# A nanobody on the helical face of a peptidase A2 domain protein

The binder covers a mostly helical, acidic surface on a peptidase A2 domain-containing protein from Eubacteriales. Glutamates and an aspartate lie among a few hydrophobic side chains, and the helix gives way to a loop and a strand.

Target sequence, possibly one domain of the protein: MAKIAMHGQGSMKETTGWFIEEMLDTGASVELLESTERTLGGVSFAVLVFEKYFMRASNRASLTVLFTSNGEDLFVDIIGAGGGQGVFFKLSWGSKEDFVYSARKVLEKRDFRELA

Starting nanobody (VHH) sequence: EVQLVESGGGVVQPGGSLRLSCAASGFTISRKSLYWYRQAAGIERELIASITVLGDTYYVKSVKGRFTISRDNSENTMYLQMNSLRAEDTGLYYCAKRKKGSPNYSLRPSESDLYWGQGTLVTVSS

In silico complex, binder last:
Amino acid sequence: MAKIAMHGQGSMKETTGWFIEEMLDTGASVELLESTERTLGGVSFAVLVFEKYFMRASNRASLTVLFTSNGEDLFVDIIGAGGGQGVFFKLSWGSKEDFVYSARKVLEKRDFRELA
Amino acid sequence: EVQLVESGGGVVQPGGSLRLSCAASGFTISRKSLYWYRQAAGIERELIASITVLGDTYYVKSVKGRFTISRDNSENTMYLQMNSLRAEDTGLYYCAKRKKGSPNYSLRPSESDLYWGQGTLVTVSS
Repeated sequence: MAKIAMHGQGSMKETTGWFIEEMLDTGASVELLESTERTLGGVSFAVLVFEKYFMRASNRASLTVLFTSNGEDLFVDIIGAGGGQGVFFKLSWGSKEDFVYSARKVLEKRDFRELA
Repeated sequence: EVQLVESGGGVVQPGGSLRLSCAASGFTISRKSLYWYRQAAGIERELIASITVLGDTYYVKSVKGRFTISRDNSENTMYLQMNSLRAEDTGLYYCAKRKKGSPNYSLRPSESDLYWGQGTLVTVSS
């Protein structure tokens, strides 16, 4: 399981719409499988699920992204699952880590920063 | 190469209907937010409708309830169904999408962030 958390600013609707377009632009094999949005007690949530085929690794990974907003602040939890480990130089890396990394890079374009 | 080609404009009487088409090539319409604008003579282009990747739609008040934006992903084509047309709906109608690599995204985008079609003329006249 690969996971990071990030924080930034912006409206839920505009940020998630932008994020979806940017993620789909990272590769033709990236697909949005599911989306759900809820508002409860003044807090909004959006859950997005992506899937990507990794040609070099010949496998698929999923990415689950949770946006949580109180109106101005956006917290983003990014979870990669599936895929295999890479075989280069006996280093431990996999498709799920690459997918999480790509989402972090997209969010960094709008000055989101990783939380410790 | 990205292309957007509008069609379906024409002359119609008040109260009539038209359906505009925006045929896209060079990109997949289901992966982008899409927009309809119109321009009356002597006036700046006005955003009238949009549809997001998720299928959410937005309409300006003057057309809400009368116009419907939709898309057919198998035909790679966006539509604008226009009902109960009025004389003030007369104008040149454009479809648009966000430019690839544009750093900005908005439900009301800046014209400089958009790639435009050529337009199709709608005339509502007796």

Residues are numbered sequentially along each chain, without an antibody numbering scheme. Every structure and binding effect described here comes from computation, and none has been measured.

At the start, the binder's CDR1 reaches from target E21 to E31, CDR2 meets target K13, I20 and S35, and CDR3 lies along the helix from target E14 to E22. Each mutant is made from the best design so far, the incumbent, and compared with it.

## Polar contacts of CDR1 and the base of CDR3

Binder S33, in CDR1, hydrogen-bonds to target E21 through both backbone and side chain. With S33->R, predicted binding is essentially unchanged, and the serine stays. The arginine only grazes E21. Its charge may compensate for the lost bonds on this acidic surface.

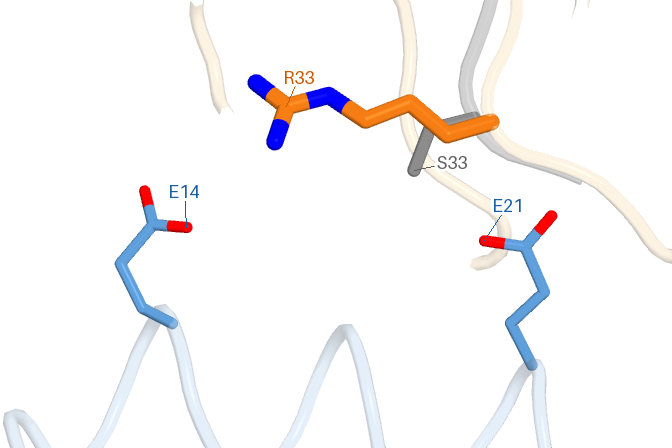
S33->R beside target E14 and E21, with the old side chain gray, the new one orange and target residues blue. Only one of the repeated predictions is pictured each time, with dashes for its possible hydrogen bonds; the text counts only contacts that most of the models share.

R98->N replaces a CDR3 arginine that forms salt bridges with target E21 and E22. Computed binding goes down sharply, and the mutation is discarded. The mutant cannot be placed reliably on the target, probably because asparagine has neither the charge nor the reach to engage these glutamates.

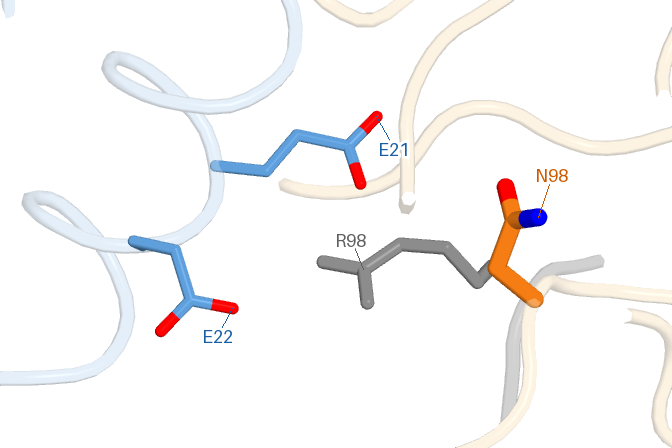
R98->N with target E21 and E22.

Binder R31, in CDR1, hydrogen-bonds to the backbone of target L24, G27 and V30, rests against L24 and pairs with target E31. The R31->N mutant is predicted to bind far more weakly, so arginine remains. No dependable binding mode emerges. A short, neutral amide presumably cannot replace a guanidinium group that serves both backbone acceptors and a carboxylate.

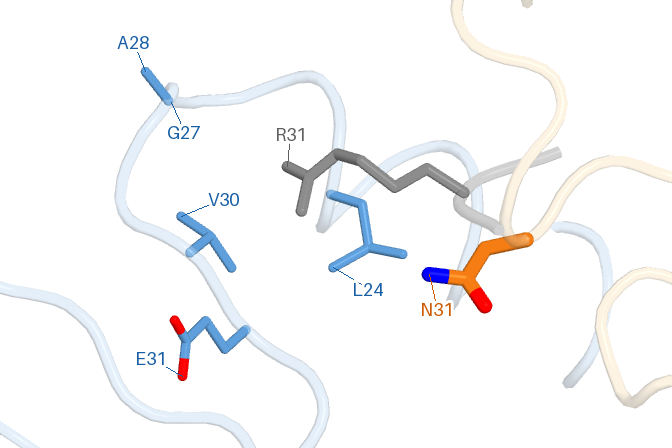
R31->N with target L24, G27, A28, V30 and E31.

## CDR3 and CDR2 around target K13 to W18

L107->I moves the branch point of a CDR3 side chain that lies against target E14. Computed binding holds level, and the starting design remains the incumbent. Isoleucine makes only a glancing contact with E14, which suggests that close packing here contributes little.

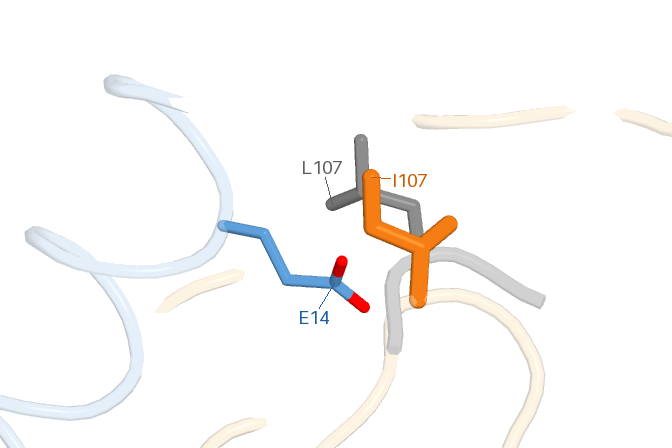
L107->I beside target E14.

The ring of binder Y105, also in CDR3, covers target E14, G17 and W18. Y105->T is computed to be about neutral and is not adopted. Threonine merely brushes target E14 and R110, so the aromatic packing appears dispensable.

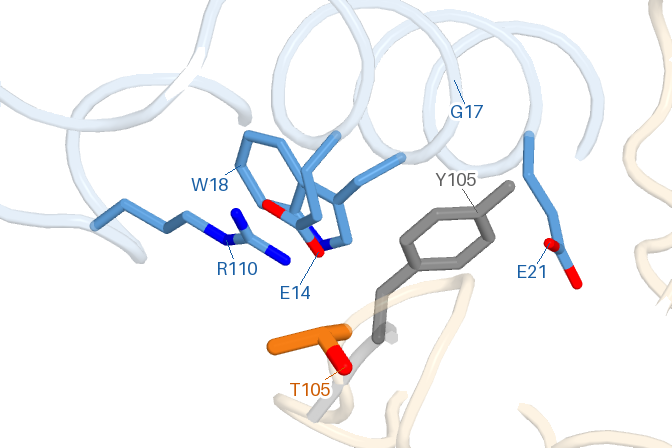
Y105->T with target E14, G17, W18, E21 and R110.

Y58->V shrinks a CDR2 residue that has no persistent contact with the target. The modelled interface neither improves nor deteriorates appreciably, and tyrosine is retained. Valine also stays clear of the target, consistent with a peripheral position.

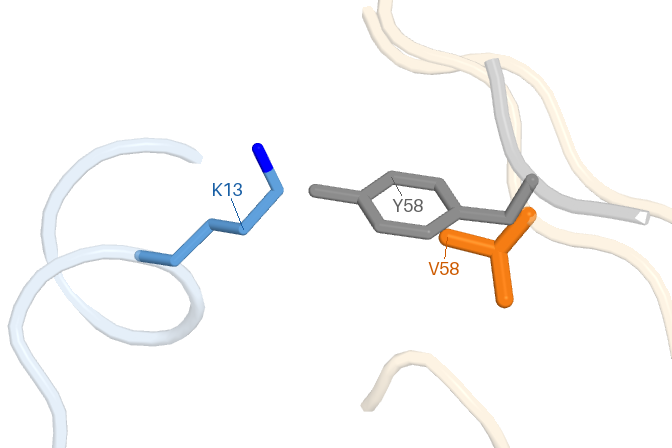
Y58->V near target K13.

Y105->P puts proline in place of the binder ring that lies over target E14, G17 and W18. Predicted binding is stronger, and this mutant becomes the incumbent. Proline still rests on E14, while binder G101 and S102 gain backbone hydrogen bonds to target E22 and W18, respectively. Binder V53 leaves target I20, and binder R98 trades its salt bridge with target E21 for packing. Since threonine also removes the aromatic ring but brings no benefit, the likely cause is proline's constrained backbone, which may shape CDR3 to fit the helix.

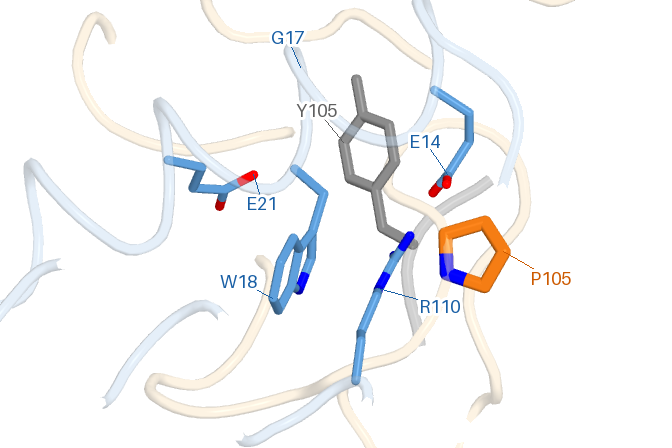
Y105->P with target E14, G17, W18, E21 and R110.

## Binder serines facing target E21

S33->G removes the side chain from the CDR1 serine whose hydroxyl and backbone both bond to target E21. The mutation is computed to be unfavorable and is dropped. The backbone bond survives, and binder V53 and R98 recover their packing with target I20 and salt bridge with E21. The missing hydroxyl is an incomplete explanation, because arginine is tolerated here in the starting design. Glycine may also loosen CDR1.

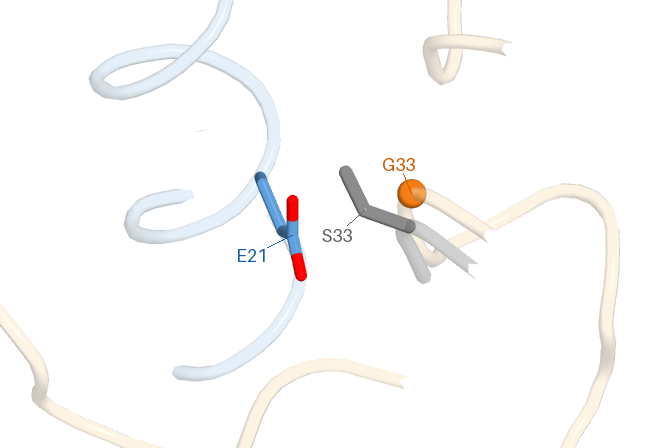
S33->G beside target E21.

Binder S106, in CDR3, skims target E14, G17, W18 and E21. With S106->N the modelled interface deteriorates, and the incumbent stands. Asparagine finds no lasting partner, the backbone bonds of binder G101 and S102 disappear, and binder K32 loses a salt bridge with target E21. Binder R98 gains salt bridges with target E21 and D25, and binder V53 returns to target I20. The larger side chain probably shifts CDR3 out of position.

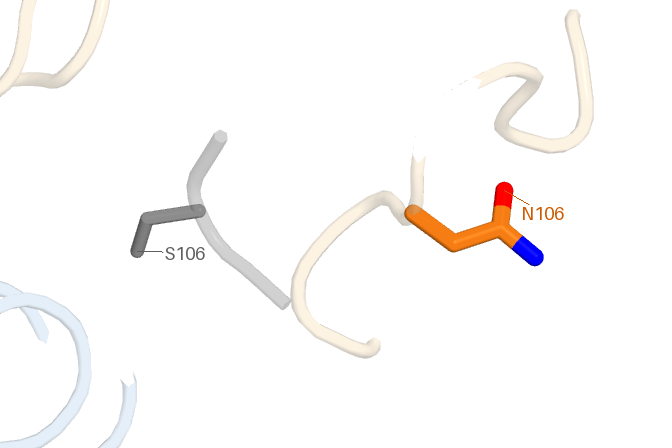
S106->N, with the old binder laid onto the new pose and no target residue close enough to draw.

## The CDR3 backbone over target W18 and E22

S102->D adds a negative charge to a binder residue that makes a backbone hydrogen bond with target W18. Predicted binding is much weaker, and serine is kept. The W18 bond persists and binder R98 regains its salt bridge with target E21, but binder G101 loses its bond to target E22. Repulsion between the aspartate and E22 is a plausible cause.

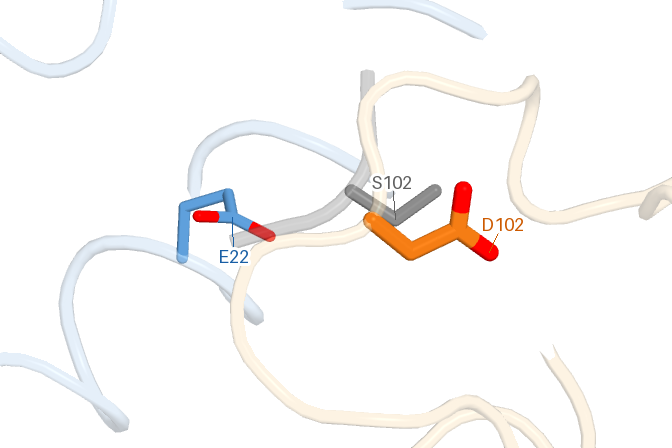
S102->D near target E22.

Binder G101 meets target E22 through a backbone hydrogen bond. When G101->A adds a methyl group, computed binding goes down steeply, and the mutant is set aside. Alanine presses against E22 in place of that bond, although the binder's V53 packing with target I20 and R98 salt bridge with target E21 return. Even a small side chain seems to obstruct the backbone's close approach.

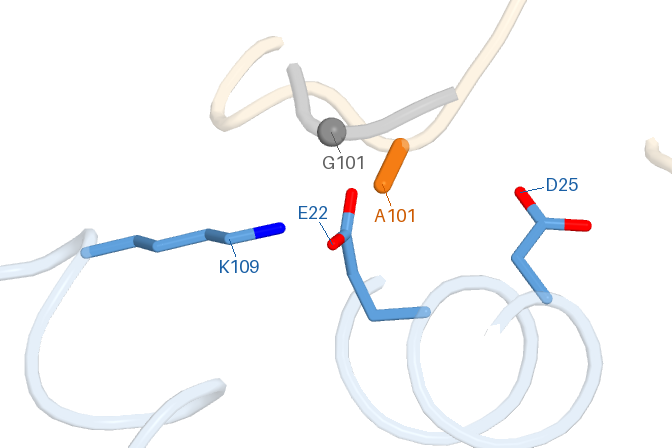
G101->A with target E22, D25 and K109.

G101->R places a long, positive side chain on the same binder residue, otherwise bonded to target E22. This mutant is predicted to bind far more weakly and is not carried forward. Its placement is too uncertain to assign contacts. Together with alanine, it suggests that the position needs glycine's size or backbone angles, whatever the charge nearby.

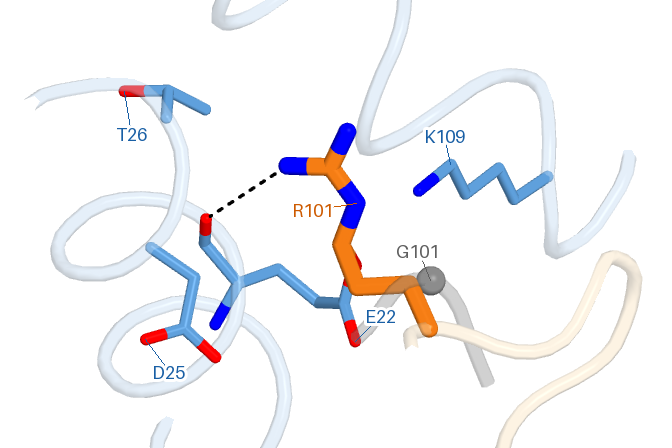
G101->R with target E22, D25, T26 and K109.

## The end of the target helix

R31->Y substitutes an aromatic ring for the binder arginine that engages target E31 and the backbone of target L24, G27 and V30. The modelled interface deteriorates severely, leaving the incumbent in place. As with asparagine, no reliable complex forms in the model. Bulk and a hydroxyl appear to be poor substitutes for arginine's charge and spread of hydrogen-bond donors.

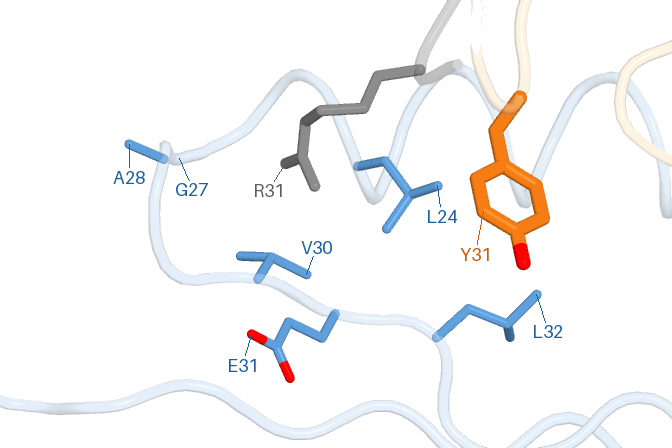
R31->Y with target L24, G27, A28, V30, E31 and L32.

Binder K100, in CDR3, leans on target D25. K100->P is computed to be favorable and joins Y105->P in the new incumbent. Proline lies against D25 too, and no other contact changes, so the contacts do not explain the gain. Proline may preorganize the loop next to binder G101.

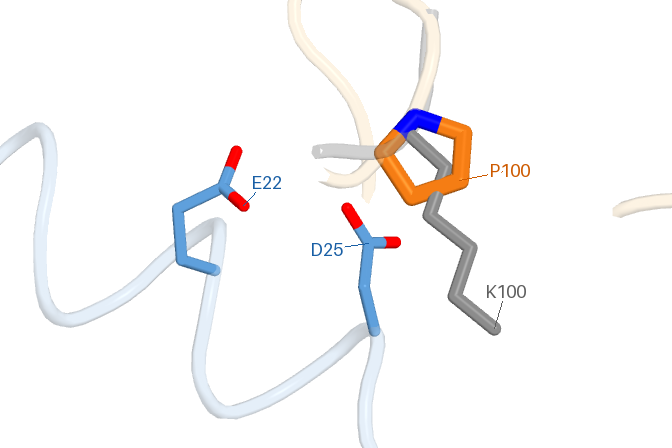
K100->P with target E22 and D25.

## Within the CDR1 loop

I29->F enlarges a binder residue with no sustained target contact. Computed binding goes down, and isoleucine stays. Phenylalanine does not engage the target either, and the only new contact, a hydrogen bond from binder S106 to target E21, does not account for the loss. The ring may disturb the packing that supports CDR1.

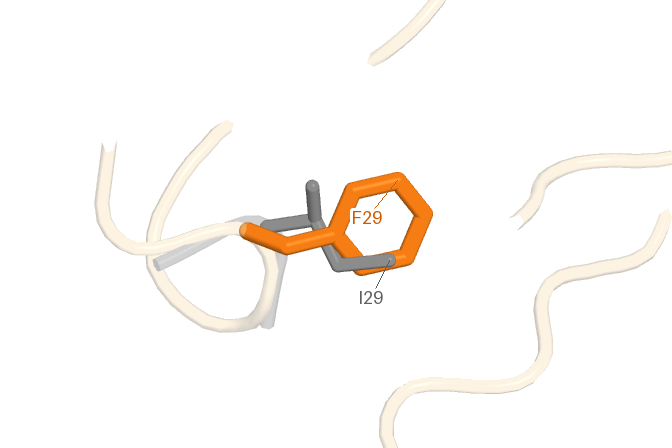
I29->F, with no target residue close enough to draw.

S33->G is now made in the incumbent with both new prolines, where serine still bonds to target E21 through backbone and hydroxyl. Predicted binding is much weaker, and the mutation is rejected. Glycine keeps the backbone bond. Binder V53 regains target I20, binder R98 again pairs with E21, and binder N104 gains a backbone hydrogen bond to target R110. These additions apparently cannot offset a looser CDR1 with no side chain facing E21.

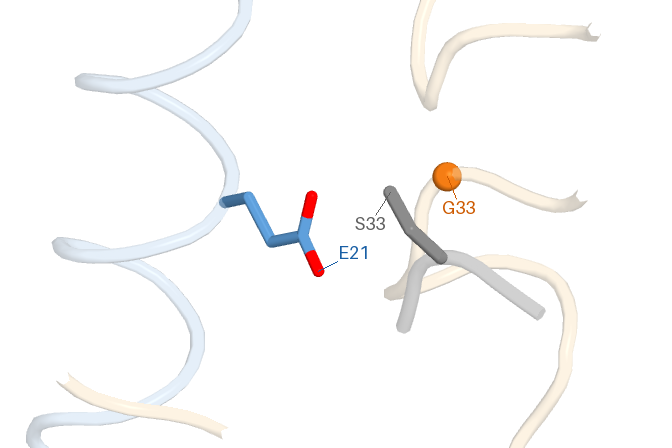
S33->G beside target E21.

## The interface as a whole

The best design carries K100->P/Y105->P and is predicted to bind far more tightly than the starting nanobody, although confidence in its modelled interface is only moderate.

Final sequence: EVQLVESGGGVVQPGGSLRLSCAASGFTISRKSLYWYRQAAGIERELIASITVLGDTYYVKSVKGRFTISRDNSENTMYLQMNSLRAEDTGLYYCAKRKPGSPNPSLRPSESDLYWGQGTLVTVSS

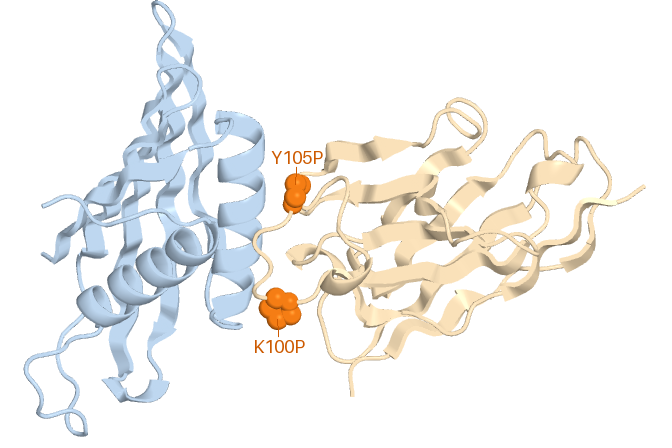
The final complex, with the target pale blue, the binder pale orange and side chains that differ from the start as orange spheres.

The predictions favor long, positive side chains as anchors: binder R31 at the target's backbone from L24 to V30 and at target E31, and binder R98 at target E21 and E22. Binder K32 and D56 add salt bridges, and V53 and L54 add packing, though none of these is varied. Binder position 33 does better with serine than glycine, while positions 58 and 107 are indifferent to the substitutions tried.

In CDR3, the predictions favor a backbone shaped to the helix, with proline at binder positions 100 and 105, glycine at 101, and small, neutral serines at 102 and 106. They argue against replacing either anchoring arginine, adding a side chain at 101, placing an acid at 102, or enlarging 29 or 106.